The target was ribosome-binding factor A from a gammaproteobacterium, a protein that helps the small ribosomal subunit mature. The sequence used may cover just one domain of it.

Target sequence: MPREFTRNVRIAEAIRRITAPEIDSLARAAGLGMVTITDVNVASDLSIACIYVSVYGTSSAPTKLEPLRDALPQLRSKVAHELRLKKMPKLIFELDKSVSHGARISELLSSPKSRH

The binder was a 118-residue nanobody, numbered here sequentially along the chain rather than by an antibody scheme.

Starting sequence: QVKLEESGGGLVQAGGSLRLSCAASGSISGISLVGWFRQAPGKEREFVADILVLSGITYYADSVKGRFTIYRDNYKNTVYLQMNSLKPEDTAVYYCNAFILSLDEDYWGQGTQVTVSS

Predicted structure:
């Protein structure tokens, strides 16, 4: 994380906090198992925000994100309201495929997130 | 432009409590986040806590979780940091920060000294 806490980083952290409870609820209702936000990236001009998720549960592959994507209008509205944005970034979901069971454990042990 | 005034700093013994206040004035429309940062001598400024102005959703640095509480009061335009179970390691100048996301603008207070003696 940059030392001065850039605009993009603060917006990404806010998007994570605002959307995580609703994403968790939608995922459980849709039978997707446990969905975790692994990262949020926001373009510097605020045109797009990508919410990376990993899915742990009943489906082995490929994971369908349509239930989460169907909720994007409501999520965008909530984020825009909370952040007082006149121009809201396009929100998209991506499946975070960088993590497998073995690689996930290794990342948790060595990454900043795993030390909490 | 936004003006932030911190207050509530001081000298306190370890295990004690202080409440910092940050009063915002000026063009405060559009502030998205208000938070606290701190800087100890010889160290870089570090994040302490922040709050989303509209919803009140909070976030804390790990070093202060369970001991510090950030909240808004009913008198609007003021954010508080309740600091309990203070440790000598909490000694720093505490800065209030307001962020207007739509304008990509940060505003900082002048800082208030917190000194925790053993």
């Amino acid at each position: 994380m940059p030392r001065e806490f850039t605009r993009n980083v603060r917006i990404a952290e806010a998007i994570r906090r605002i959307t995580a409870p609703e994403i968790d609820s939608l995922a459980r209702a849709a039978g997707l198992g446990m969905v975790t936000i692994t990262d949020v990236n926001v373009a510097s001009d605020l045109s797009i925000a990508c919410i990376y998720v990993s899915v742990y549960g009943t489906s082995s592959a490929p994971t369908k994100l349509e239930p989460l994507r169907d909720a994007l209008p409501q999520l965008r509205s909530k984020v825009a309201h909370e952040l007082r944005l006149k121009k809201m970034p396009k929100l998209i979901f991506e499946l975070d495929k960088s993590v497998s069971h073995g690689a996930r454990i290794s990342e948790l042990l060595s990454s900043p997130k795993s030390r909490h | 432009q936004v003006k932030l005034e911190e207050s509530g700093g001081g000298l306190v013994q370890a295990g004690g409590s202080l409440r910092l206040s940050c009063a915002a004035s000026g063009s405060i429309s559009g502030i998205s986040l208000v938070g606290w940062f701190r800087q100890a001598p010889g160290k870089e400024r570090e994040f302490v806590a922040d709050i989303l102005v509209l919803s009140g959703i909070t976030y804390y640095a790990d070093s202060v979780k369970g001991r510090f509480t950030i909240y808004r009061d009913n008198y609007k335009n003021t954010v508080y940091l309740q600091m309990n179970s203070l440790k000598p390691e909490d000694t720093a100048v505490y800065y209030c920060n307001a962020f207007i996301l739509s304008l990509d603008e940060d505003y900082w207070g002048q800082g208030t000294q917190v000194t925790v003696s053993s």

The site had two parts. Near the target's N-terminus, a helical stretch offered the positively charged R3, R7, R10 and R17 alongside the nonpolar I11, A14 and I18. Next to it, helical H81, E82 and L83 led into a loop carrying R84, L85 and K86. Nothing was measured in the lab, and every structure and outcome below came from computational prediction.

## Step 1: S55K

The binder's S55, in CDR2, hydrogen-bonded to the target's E82 through both its backbone and its side chain. In the S55K variant, the predicted bond with the target was weaker than in the starting design, which was kept.

The model could not place this variant with confidence. Lysine beside a glutamate looks attractive on paper, but its long, flexible side chain probably could not reproduce serine's short-range hydrogen bond.

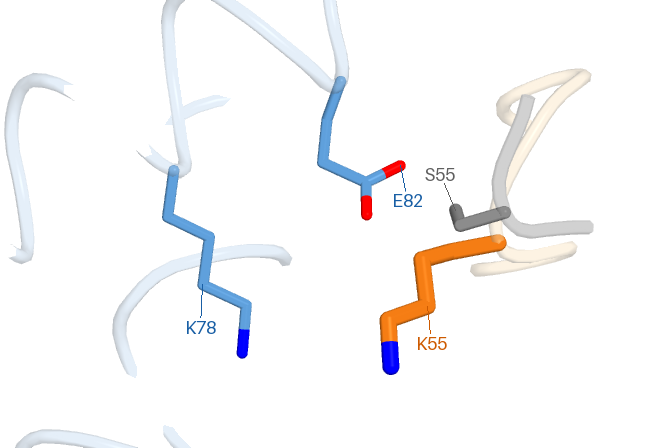
S55K near the target's K78 and E82, with the old side chain in gray, the new one in orange and target residues in blue. Dashes in these pictures mark polar contacts in a single prediction; some don't hold up in repeat predictions, and the text doesn't count them.

## Step 2: L33V+I57T

In CDR1, L33 only grazed the target's R10 and R17, while I57 in CDR2 rested against R17. L33V+I57T was predicted to be detrimental to binding relative to the starting design, and was dropped.

No reliable binding geometry emerged. Both substitutions removed nonpolar surface, which may have left less to lie against the arginines' hydrocarbon stems, but their effects could not be separated.

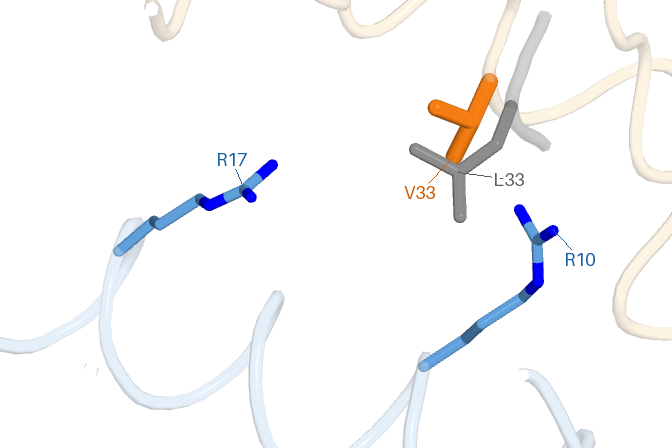
L33V, shown with the target's R10 and R17.

## Step 3: F99L

The aromatic ring of F99, in CDR3, lay against the target's R7 and R10. After F99L, the binder was expected to hold the target more tightly than the starting design did, and this became the best design so far.

L99 kept the contact with R10 but not the one with R7, so extra contacts did not explain the gain. A smaller, more flexible side chain may simply have fitted better beside the arginines.

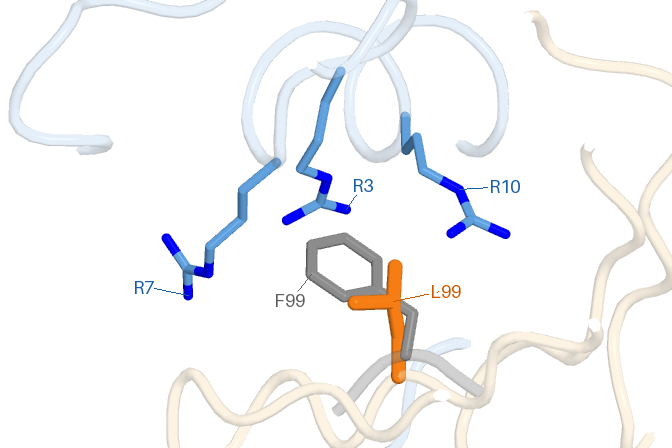
F99L, shown with the target's R3, R7 and R10.

## Step 4: G35A

The binder's G35, in CDR1, made only glancing contact with the target's R10. In the G35A variant, modelled binding was about as strong as in the best design so far, so glycine stayed.

A35 was just as marginal a neighbor of R10. There seemed to be room for a methyl group, but little for it to do.

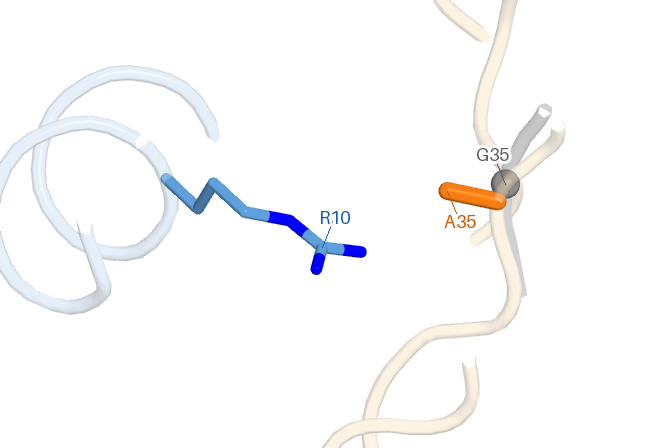
G35A beside the target's R10.

## Step 5: L54N+L99W

L54 in CDR2 leaned on the target's H81, E82 and R84, and L99 in CDR3 leaned on R10. L54N+L99W was predicted to be strongly detrimental to binding relative to the best design so far, and was discarded.

The prediction gave no trustworthy complex. Asparagine gave up a nonpolar contact surface, while tryptophan added bulk where leucine had already outperformed phenylalanine. Either or both could have been responsible.

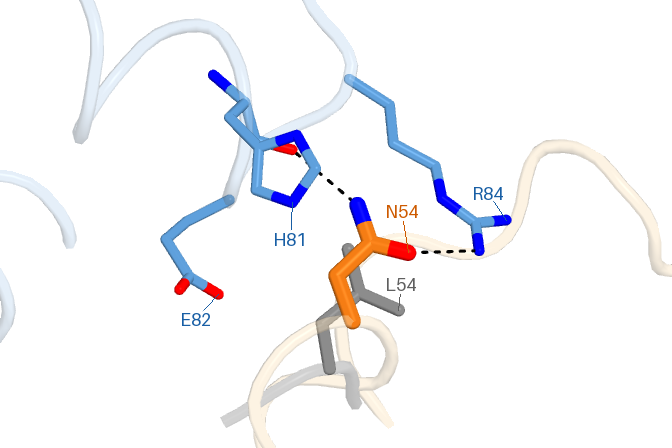
L54N, shown with the target's H81, E82 and R84.

## Step 6: S102E

S102, in CDR3, brushed the target's R84 and L85. After S102E, the binder was computed to hold on about as tightly as the best design so far, and the substitution was not carried forward.

E102 lay against the target's K86 and hydrogen-bonded to its backbone. At the rim of an interface, such a bond may do little more than replace one with water, which could explain the lack of gain.

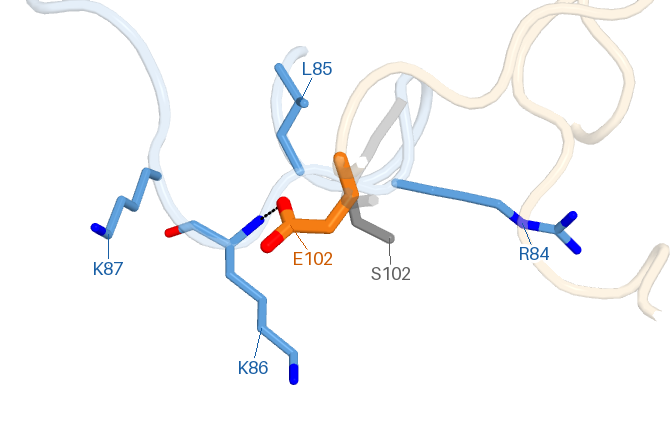
S102E next to the target's R84, L85, K86 and K87.

## Step 7: L33E

The binder's L33 still had only slight contact with the target's R10 and R17. In the L33E variant, the predicted bond was far weaker than in the best design so far, so leucine remained.

The model no longer settled on a confident arrangement. Despite the nearby arginines, this position probably needed a nonpolar residue. A partly buried carboxylate pays heavily for shedding water unless its partners are precisely placed.

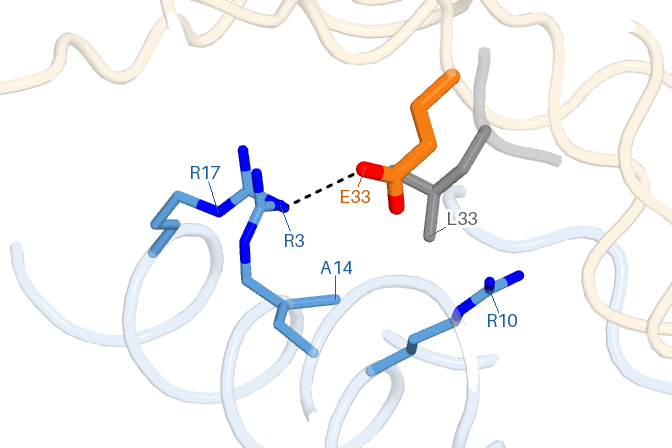
L33E, shown with the target's R3, R10, A14 and R17.

## Step 8: L52F

L52, in CDR2, sat against the target's I18. L52F was expected to be detrimental to binding relative to the best design so far, and was not kept.

F52 reached the target's A14, R17 and E82 as well as I18, so it touched more and still fared worse. The contacts alone did not explain this, though the rigid ring may have been too bulky for a comfortable fit.

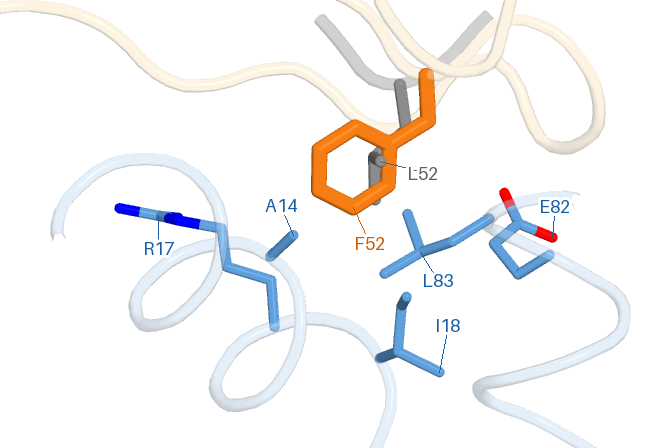
L52F among the target's A14, R17, I18, E82 and L83.

## Step 9: L52V+D106R

L52 contacted the target's I18. D106 in CDR3, which had formed a salt bridge with R10 in the starting model, had no consistent partner at this stage. After L52V+D106R, the binder was predicted to hold on far more loosely than the best design so far, and both were dropped.

This variant could not be positioned reliably. Valine may have been too short to reach I18, and arginine reversed a charge near a very positive surface. The pairing left the cause open.

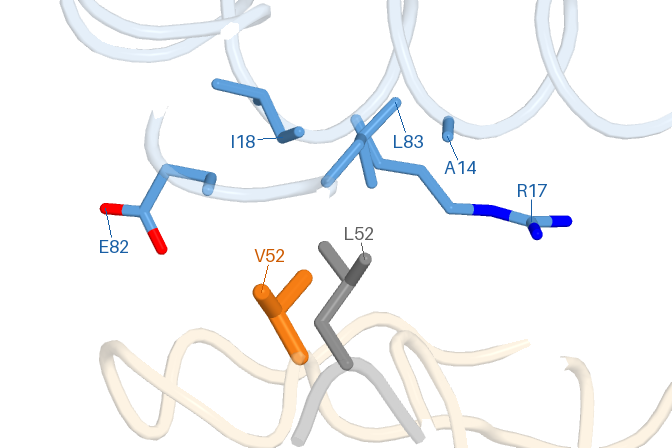
L52V, shown with the target's A14, R17, I18, E82 and L83.

## Step 10: L101F

L101, in CDR3, nestled among the target's R7, I11, L83 and L85, with a backbone hydrogen bond to R7. In the L101F variant, computed binding was weaker than in the best design so far, so leucine was retained.

F101 kept the hydrogen bond and the nonpolar neighbors, but its packing moved from R7 to R10. Elsewhere, the binder's L52 gained contact with R17, and its Y59 lost contact with E13. The ring may have nudged the interface out of its preferred fit.

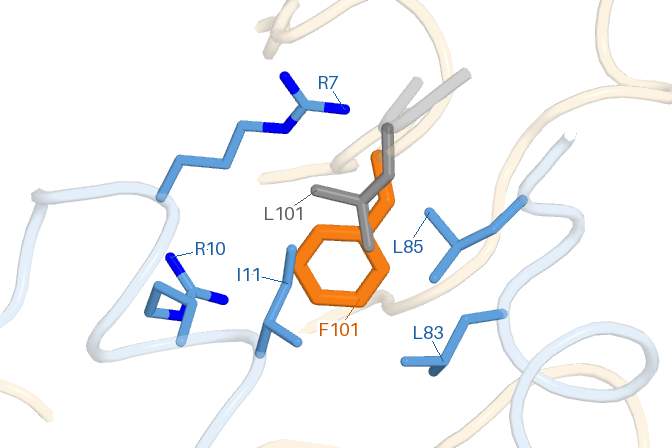
L101F among the target's R7, R10, I11, L83 and L85.

## Step 11: V53D

V53, in CDR2, sat at the edge of contact with the target's R84. V53D was predicted to be beneficial for binding relative to the best design so far, and it was carried forward alongside F99L.

D53 formed a salt bridge with R84, the likely source of the gain. Valine had contributed little there, so the charge pair came at almost no cost in packing.

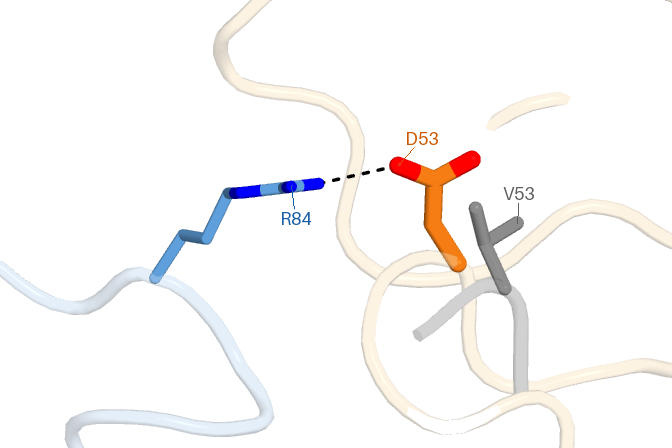
V53D beside the target's R84.

## Step 12: S29H+S32P

In CDR1, S29 made a backbone hydrogen bond to the target's R84, while S32 touched L83 and hydrogen-bonded to its backbone. After S29H+S32P, the modelled hold on the target was looser than that of the best design so far, and neither was kept.

H29 had no stable contact, and P32 touched L83 without the hydrogen bond. The binder's I31 also lost its backbone bond to R84. New contacts from the binder's L52 to R17 and E82, and a backbone bond from its L54 to E82, apparently did not compensate. Proline cannot donate a hydrogen bond and may have reshaped the loop, but histidine could have contributed too.

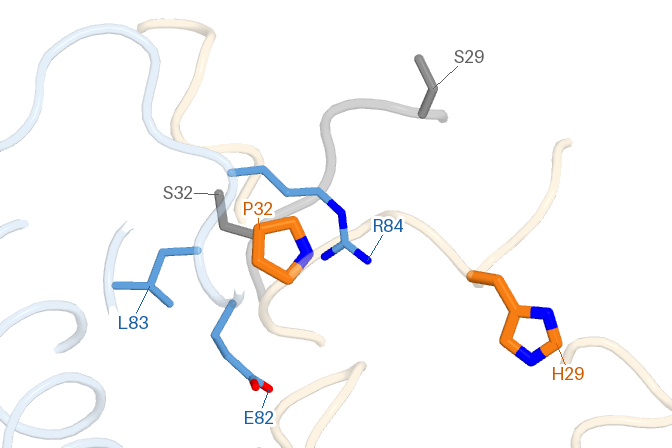
S32P and S29H, shown with the target's E82, L83 and R84.

## Step 13: L33R

The binder's L33 now lightly touched the target's R10, A14 and R17. In the L33R variant, the bond was expected to be far weaker than in the best design so far, which stayed unchanged.

No convincing docked structure resulted. Repulsion from the target's arginines was plausible, but glutamate had also fared very badly here. The simpler inference was that this position tolerated neither charge.

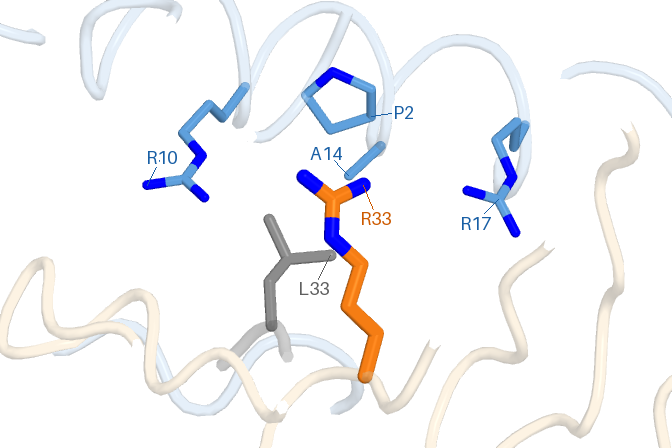
L33R, shown with the target's P2, R10, A14 and R17.

## Step 14: I31F+S32G

The backbone of I31 in CDR1 hydrogen-bonded to the target's R84, and S32 had its contact and hydrogen bond with L83. I31F+S32G was predicted to be strongly detrimental to binding relative to the best design so far, and was set aside.

F31 preserved the bond to R84, but G32 lost the hydrogen bond and only skimmed E82 and L83. The binder's L33 gained contact with R10, and its L101 with L85. Losing serine's hydrogen bond was a plausible cause, shared with step 12, although position 32 was never changed alone.

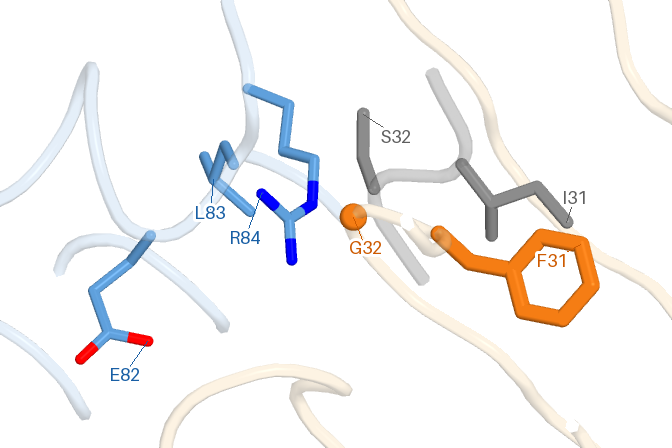
S32G and I31F, shown with the target's E82, L83 and R84.

## Step 15: L101M

In the best design so far, the binder's L101 rested on the target's I11 and L83. After L101M, the computed grip on the target was looser, so leucine stayed again.

M101 kept those contacts and added L85, so the contacts did not account for the loss. With phenylalanine also worse, this patch seemed to prefer leucine's compact, branched shape.

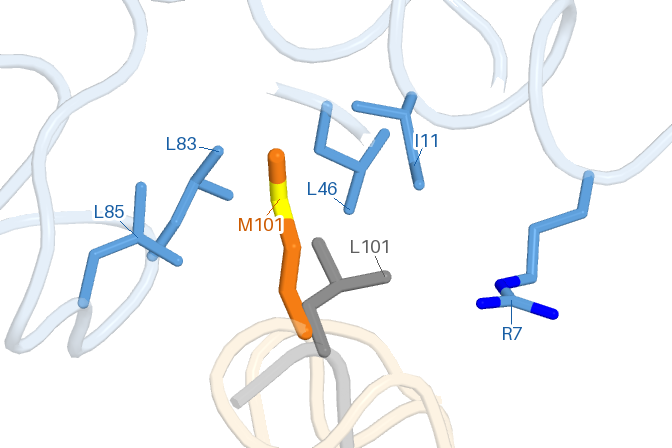
L101M, shown with the target's R7, I11, L46, L83 and L85.

## Step 16: D53T

The binder's D53 formed the salt bridge with the target's R84. In the D53T variant, predicted binding was weaker than in the best design so far, and aspartate was kept.

T53 hardly reached R84, much like the original valine. Since threonine is polar but uncharged, this supported the idea that the charge pair was what mattered.

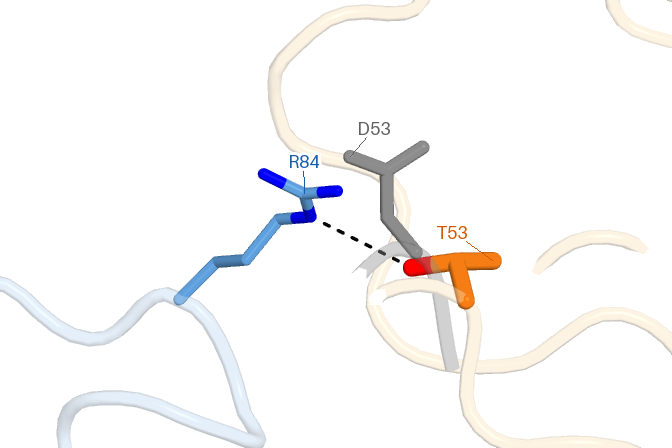
D53T beside the target's R84.

## Step 17: L33F+L52I

The binder's L33 made only faint contact with the target's R10, A14 and R17, while L52 sat against I18. L33F+L52I was predicted to be beneficial for binding relative to the best design so far, and both were carried forward.

F33 pressed against the target's R10, A14 and L83, and I52 against A14, I18 and L83. The binder also shifted. Its F37 gained contact with the target's T6, L54 with E82, and I57 with I18. Meanwhile, its F47 left F5, D50 lost the salt bridge to R17, and S55 lost the backbone bond to E82. Better filling of the nonpolar surface around A14 and L83 probably outweighed those losses, though neither substitution could be credited alone.

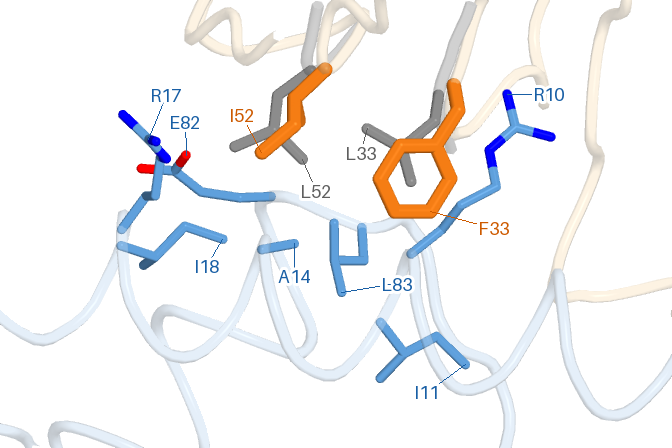
L52I and L33F, shown with the target's R10, I11, A14, R17, I18, E82 and L83.

## The final design

The best design overall carried L33F+L52I+V53D+F99L. Its interface was modelled with confidence, and its predicted binding was far better than that of the starting design.

Final sequence: QVKLEESGGGLVQAGGSLRLSCAASGSISGISFVGWFRQAPGKEREFVADIIDLSGITYYADSVKGRFTIYRDNYKNTVYLQMNSLKPEDTAVYYCNALILSLDEDYWGQGTQVTVSS

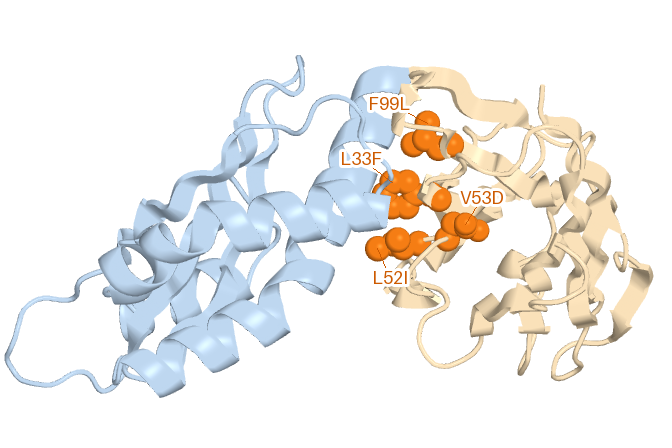
The whole final complex, with the target in pale blue, the binder in pale orange and side chains that differ from the start as orange spheres.

## What this target wants

The predictions favored a closely fitted nonpolar center over the target's I11, A14, I18 and L83, supplied by the binder's F33 and I52 as a pair and by L101. Leucine was also preferred at binder position 99, against the target's R7 and R10.

Around that center, the favored design met arginines with aspartates. The binder's D53 paired with R84, the best-supported charge pair, while D50 paired with R10, D104 with R3 and R7, and D106 with R3. It also kept hydrogen bonds from the binder's S32 to the L83 backbone, from S55 to E82, and from the backbones of S29 and I31 to R84.

The predictions argued against either charge at binder position 33, lysine at 55, phenylalanine at 52, 99 or 101, and methionine at 101. Less certainly, they argued against replacing S32 or L54. Extra contacts alone were a poor guide, and side chains that suited the local shape and charge fared best.